# Side-chain choices in a minibinder for a Paenibacillus DinB-like protein

The starting design was a helical minibinder of 80 residues, modeled against a DinB-like domain-containing protein from Paenibacillus.

Target sequence: MKEIAVRIHDRTYEIASLLEPVNETLLARRPGADKWSVNEILGHLCDSALNNLPRFIVTRYAEQPAVFQPYKQNEWVAVQDYRHTPSKEIIVLWGSLNRQVARVIASVTPEQGDLLCKIGEHEPVTLRWLIEDYEEHMEHHLGQILRLKERLEGEI

Starting design: GEEEFLAEMRALLRQARASGSPGVALEIVEQAQALKARFIRENAEDPDLIYEALRWANLTLKMAERVVEEYRAGRTPTLQ

Computed backbone of the complex, before any changes:
Amino acid sequence: MKEIAVRIHDRTYEIASLLEPVNETLLARRPGADKWSVNEILGHLCDSALNNLPRFIVTRYAEQPAVFQPYKQNEWVAVQDYRHTPSKEIIVLWGSLNRQVARVIASVTPEQGDLLCKIGEHEPVTLRWLIEDYEEHMEHHLGQILRLKERLEGEI
Amino acid sequence: GEEEFLAEMRALLRQARASGSPGVALEIVEQAQALKARFIRENAEDPDLIYEALRWANLTLKMAERVVEEYRAGRTPTLQ
Repeated sequence: MKEIAVRIHDRTYEIASLLEPVNETLLARRPGADKWSVNEILGHLCDSALNNLPRFIVTRYAEQPAVFQPYKQNEWVAVQDYRHTPSKEIIVLWGSLNRQVARVIASVTPEQGDLLCKIGEHEPVTLRWLIEDYEEHMEHHLGQILRLKERLEGEI
Repeated sequence: GEEEFLAEMRALLRQARASGSPGVALEIVEQAQALKARFIRENAEDPDLIYEALRWANLTLKMAERVVEEYRAGRTPTLQ
């Protein structure tokens, strides 16, 4: 799974370069009641890394299928208090976590990609599917971040 | 809500696996497609909710479609 790993690794530097120069008040601003700010969306991606990195590791040595639980994303974002965390700290955390995720993904063999995971009540999936879903979910939210950043910059 | 939608999608997959025929399994797949379409319509104002739910619902739907293929090939679908 080296191609996915390279994409994730490179993305960490691209996103850091796009967000680091942006005004922290803008990155902390919620676009509406009960809507996440850029900080909170990026923090959610940190939580995604924190919950999925163990899954990518444990599946490779556990009895099959490897069993995990889903996590409560809203509760995680609130408890982590990304809303009030300096944007630069969240950017560093996200980049560091995802560079390590990329390192772990890079070593997954084709045979290991066929190992089975079970997340909560969902049907079992392959480790390959879970890794692909991880990148797709990350890119979905990175797109959300960039559109929100542009929207908020345009409201000057 | 989302949990109920996903539970209904999983129930339809179980029904397709137990159906015993490609025709009945296909009817169940069509019910799952309709349920997905209704969920999208009812939540059209919240694309993030739709995205999160469909990550799992689309997987479940694909598995149900595979059940139809297995019956058409004369095989017994995997149960659970």

The binder's helix 1 lay along a target loop, with R10 against target E121, and L13 and R17 against target E123. From helix 3, Y51 and R55 met the target's helical surface between D133 and H140. W56 and L59 gathered around target W129, and M63 reached target E123.

All structures and outcomes here came from comparing computed predictions, not from measurements. Each candidate was made from, and judged against, the best design so far, called the reference.

## 1. E3→Y and Y51→H

Binder E3, in helix 1, had no lasting target contact, while Y51 hydrogen-bonded to target E136 and packed against E136, H137 and H140. The modeled complex suggested that the pair greatly loosened binding. The candidate could not be placed reliably on the target. Losing the tyrosine's contacts was the likelier cause, though the mutations were not separated.

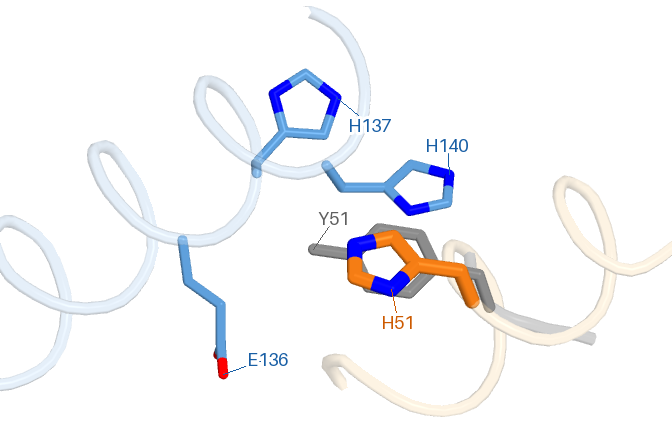
Binder Y51→H beside target E136, H137 and H140, with the old side chain gray, the new one orange and target residues blue. In every panel, a dashed line is a polar contact in that particular model; the discussion ignores those that don't recur across predictions.

## 2. R10→H and R55→G

Binder R10 rested on target E121, while R55 formed a salt bridge with target D133 and lay against H137. Together, the mutations made a far poorer predicted binder, with no dependable pose. Glycine removes the charge pairing and tends to destabilize helices, but shortening residue 10 may also have mattered.

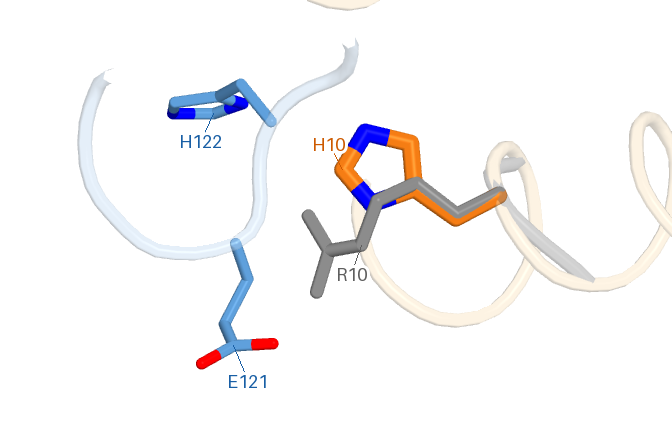
Binder R10→H, overlaid on the reference pose, near target E121 and H122.

## 3. R14→H

Binder R14, in helix 1, had no consistent partner on the target. The variant was predicted to be a stronger binder and became the reference. Histidine had no consistent partner in this model either, so the contacts did not explain the gain.

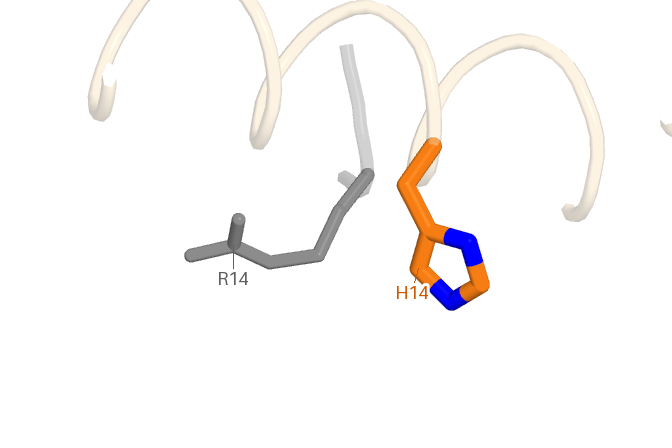
Binder R14→H, with no target residue near enough to draw.

## 4. Y51→S

In the new reference, binder Y51 leaned on target H140. Computed binding fell sharply with serine, and the binder's placement became uncertain. Serine keeps a hydroxyl but lacks the ring, suggesting that tyrosine's reach and broad packing surface mattered.

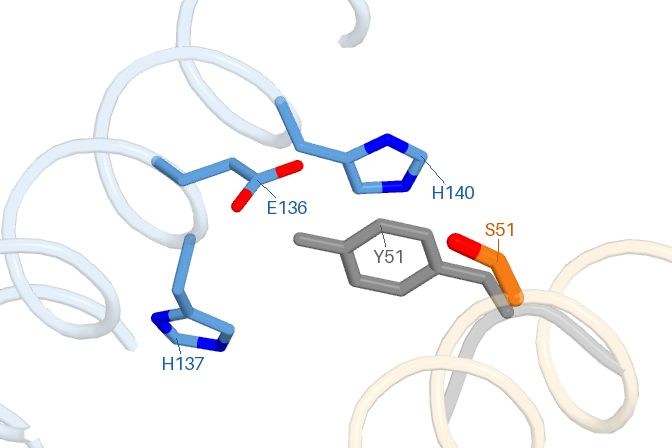
Binder Y51→S, overlaid on the reference pose, near target E136, H137 and H140.

## 5. A32→G

Binder A32 sat in helix 2 without engaging the target. Modeling suggested that the mutation loosened binding. Glycine did not engage the target either, so contacts offered no explanation, though its flexibility may have unsettled the helix.

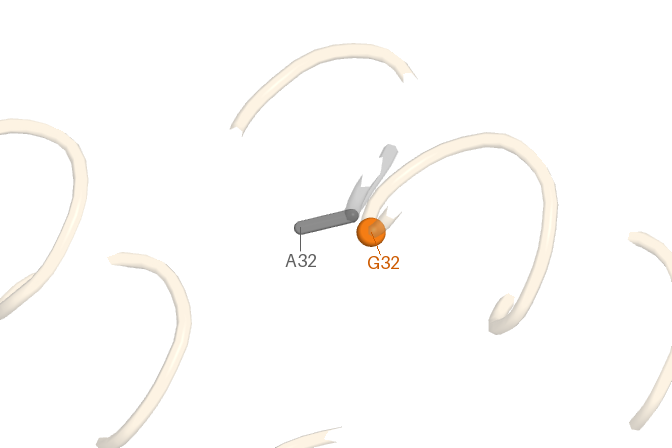
Binder A32→G, with no target residue close enough to show.

## 6. R17→L and R55→N

Binder R17 and R55 formed salt bridges with target E123 and D133, respectively. Replacing both made a much poorer predicted binder, without a reliable pose. The shorter, neutral side chains presumably left these acidic residues unpaired, although each mutation's share was unclear.

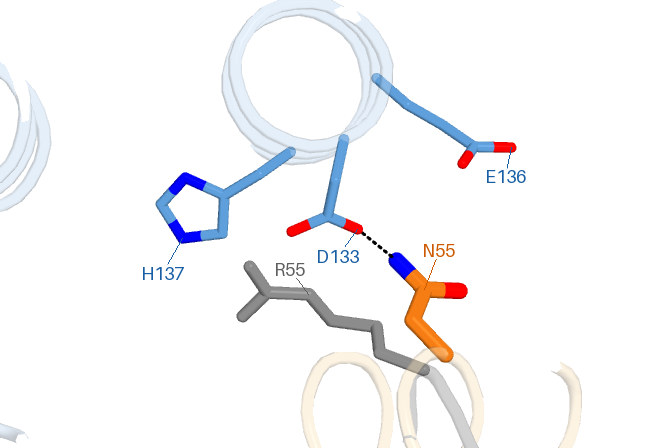
Binder R55→N near target D133, E136 and H137.

## 7. E52→S and L59→Y

In the binder's helix 3, E52 grazed target Q73, H137 and H141, and L59 rested on target W129. This variant was expected to bind far more weakly than the reference. S52 held no regular contact, while Y59 packed against target V125 and W129 and hydrogen-bonded to the backbone of P124. Added contacts thus did not guarantee improvement: the ring may have been too bulky, or the lost glutamate may have mattered.

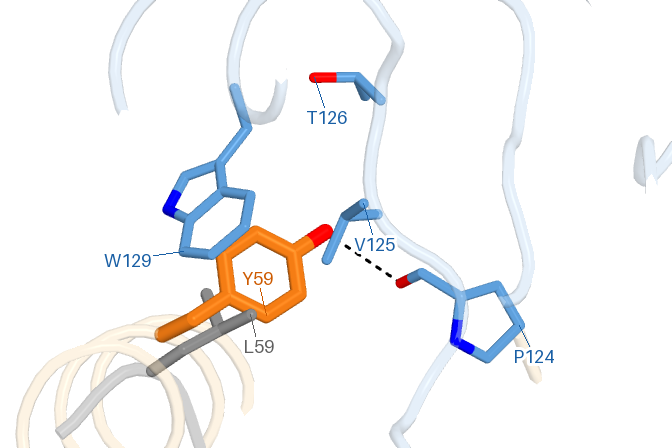
Binder L59→Y with target P124, V125, T126 and W129.

## 8. L35→A and L59→A

Binder L35, in helix 2, made no sustained target contact, whereas L59 touched target W129. Predicted binding increased, and both mutations were carried forward. A59 still met W129, while binder R10 gained packing against target E123, and binder W56 against target V125. A smaller residue at 59 may have let its neighbors settle closer, but L35→A could also have contributed.

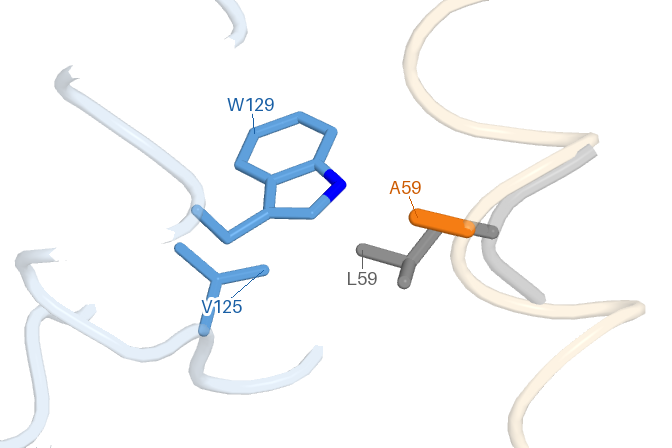
Binder L59→A beside target V125 and W129.

## 9. L13→K

Binder L13 lay against target E123. The model indicated much looser binding with lysine and gave no trustworthy pose. Although a positive charge near glutamate looks attractive, this position probably depended on nonpolar packing against the glutamate's carbon chain.

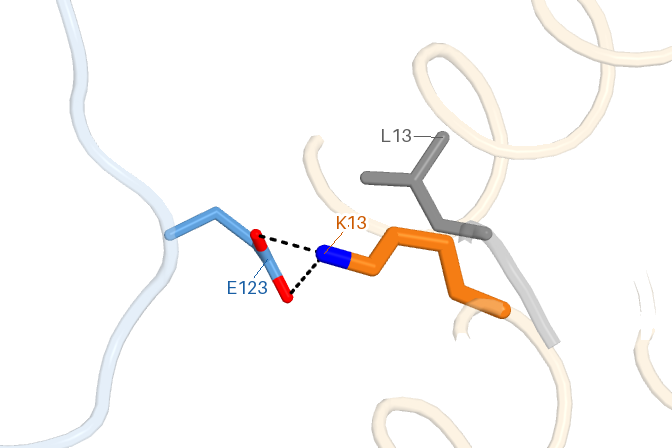
Binder L13→K beside target E123.

## 10. D48→E

Binder D48, in helix 3, only brushed target Q144. The mutation made a better predicted binder, which became the reference. E48 formed a hydrogen bond with target H140. Glutamate carries the same charge on a chain one carbon longer, so added reach was the likely benefit.

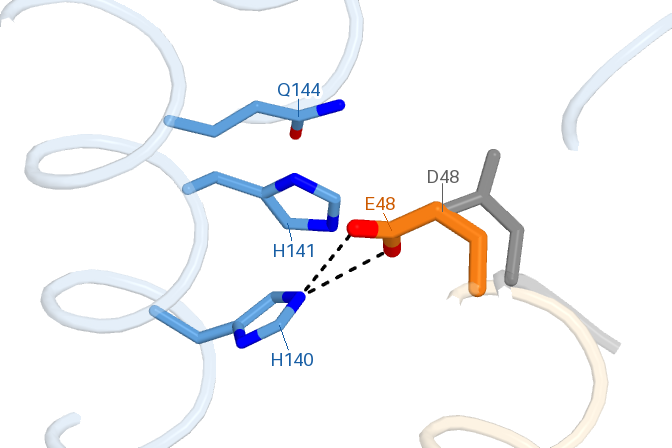
Binder D48→E near target H140, H141 and Q144.

## 11. L13→Q

Binder L13 still packed against target E123. The glutamine variant was a far weaker binder in the prediction. Q13 scarcely reached E123, and binder R10 lost its packing against target H122. A polar replacement apparently disturbed how helix 1 sat along the target loop.

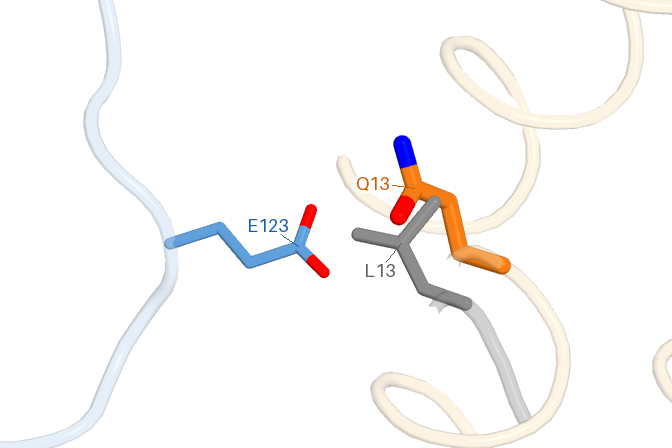
Binder L13→Q beside target E123.

## 12. A59→F

Binder A59 touched target W129. Computed binding decreased with phenylalanine, even though its ring packed against both target V125 and W129. This single mutation supported the inference that bulk at 59 hindered the fit of the surrounding interface.

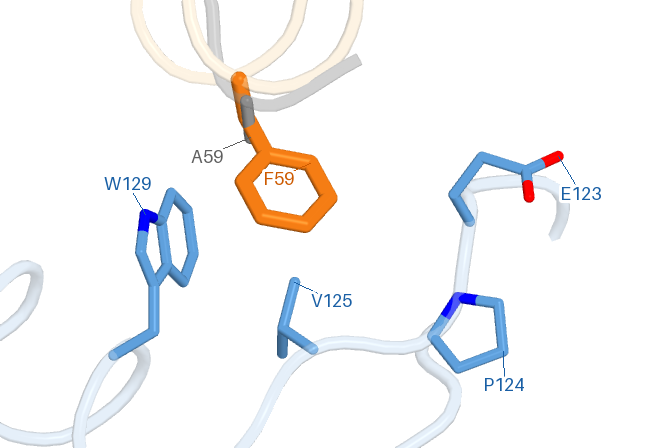
Binder A59→F with target E123, P124, V125 and W129.

## 13. Y51→L and A59→Y

Binder Y51 hydrogen-bonded to target E136 and lay across E136, H137 and H140, while A59 met target W129. Modeling suggested that the pair loosened binding severely, leaving no well-defined pose. Both mutations were plausible causes, since leucine lacks the aromatic ring and hydroxyl, and tyrosine returned bulk to 59.

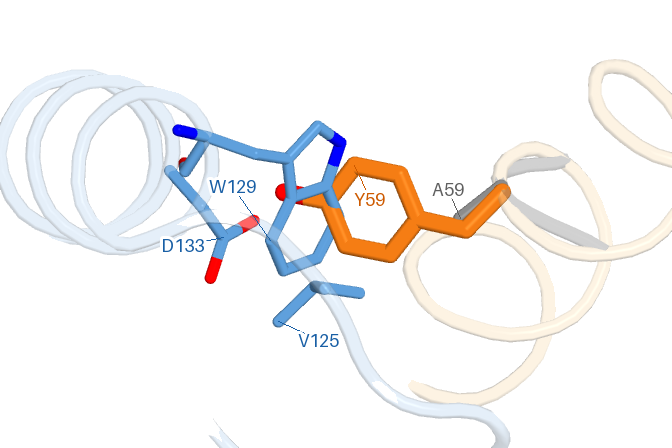
Binder A59→Y, overlaid on the reference pose, near target V125, W129 and D133.

## 14. R17→L

Binder R17 formed a salt bridge with target E123. Relative to the reference, leucine made a poorer predicted binder. L17 kept no stable target contact, so the lost charge pairing probably accounted for the decline.

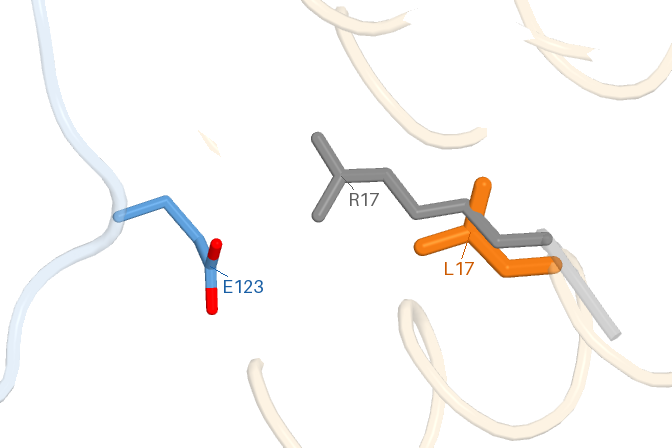
Binder R17→L near target E123.

## 15. T78→S

Binder T78 occupied a loop with no persistent target contact. The variant was predicted to be a roughly equivalent binder, and the reference kept threonine. Serine also found no partner, consistent with a conservative change outside the interface.

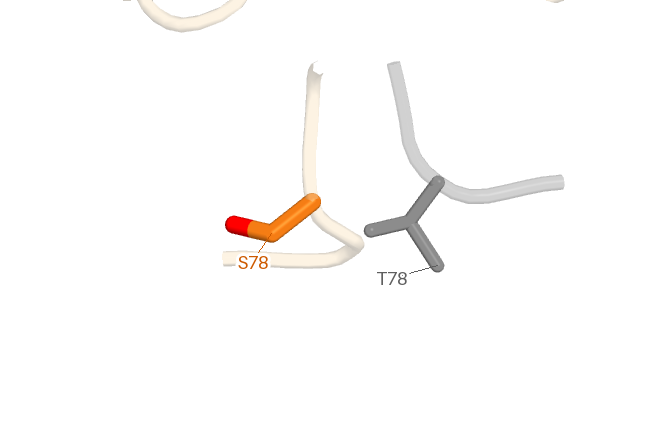
Binder T78→S, with no target residue near enough to draw.

## 16. R17→Y and E48→L

Binder R17 paired with the charge of target E123, and binder E48 hydrogen-bonded to target H140. Predicted binding dropped steeply, and no reliable placement emerged. Removing polar links from separate parts of the interface may have compounded the damage.

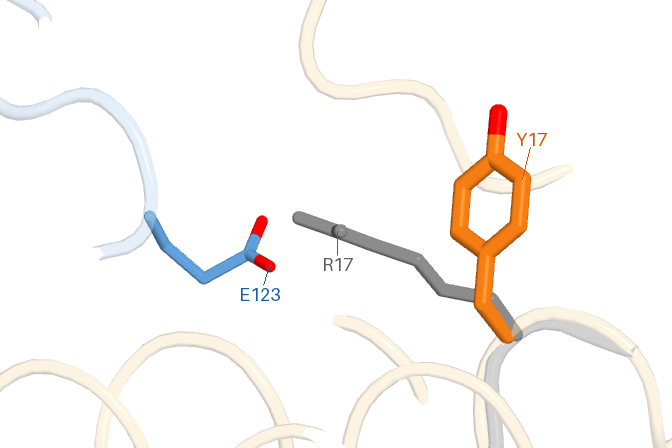
Binder R17→Y, overlaid on the reference pose, near target E123.

## 17. L13→Y

Binder L13 rested on target E123. The modeled complex suggested far looser binding with tyrosine. Y13 still packed against E123, but binder R17 lost its salt bridge to that residue, and binder R10 lost contact with target H122. The larger ring probably kept its own contact at its neighbors' expense.

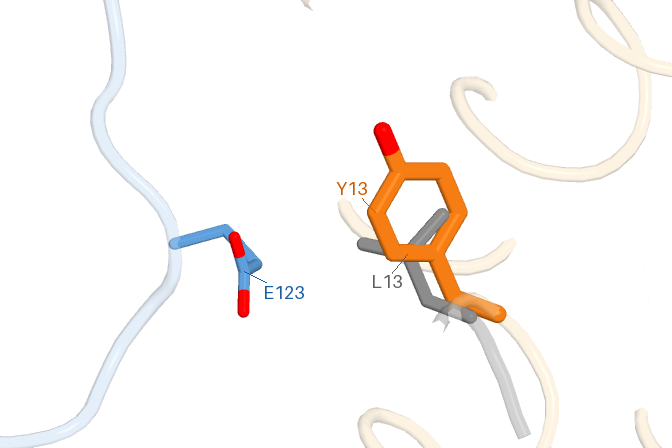
Binder L13→Y beside target E123.

## The final design and what the target favors

Candidate 10 was the best overall, carrying R14→H, L35→A, D48→E and L59→A.

Final sequence: GEEEFLAEMRALLHQARASGSPGVALEIVEQAQAAKARFIRENAEDPELIYEALRWANATLKMAERVVEEYRAGRTPTLQ

Its predicted binding was far better than that of the start, and its interface was modeled with confidence. In this complex, binder H14 packed against and hydrogen-bonded to target E123, contacts that had not been steady when the histidine was introduced.

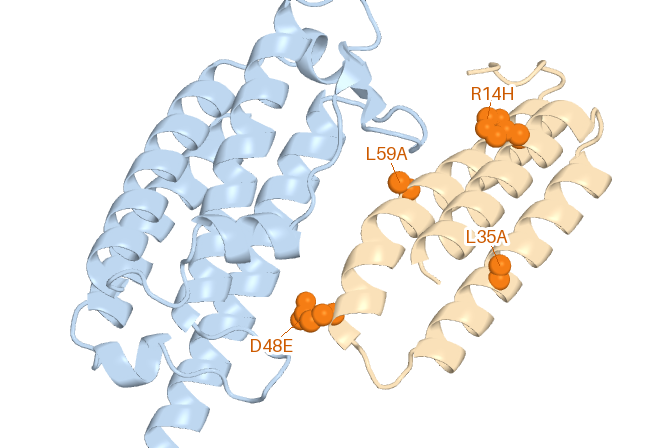
The final complex, with the target pale blue, the binder pale orange and side chains that differ from the start as orange spheres.

Along the target's E121–E123 loop, the predictions favored a medium-sized nonpolar leucine at binder position 13, a positively charged arginine at 17, and histidine over arginine at 14. Against the target's helical surface, they favored tyrosine's ring and hydroxyl at binder position 51 and a glutamate at 48 long enough to reach target H140. Beside target W129, they favored a small residue such as alanine at 59.

Binder R10 and R55 appeared worth keeping, although they were changed only in paired mutations. W56, which contacted target I119, H122, V125 and W129, was never varied, nor was M63. The predictions argued against charged, polar or bulky residues at 13, aromatic rings at 59, shrinking Y51, placing glycine at 32, and giving up the salt bridges to target E123 and D133.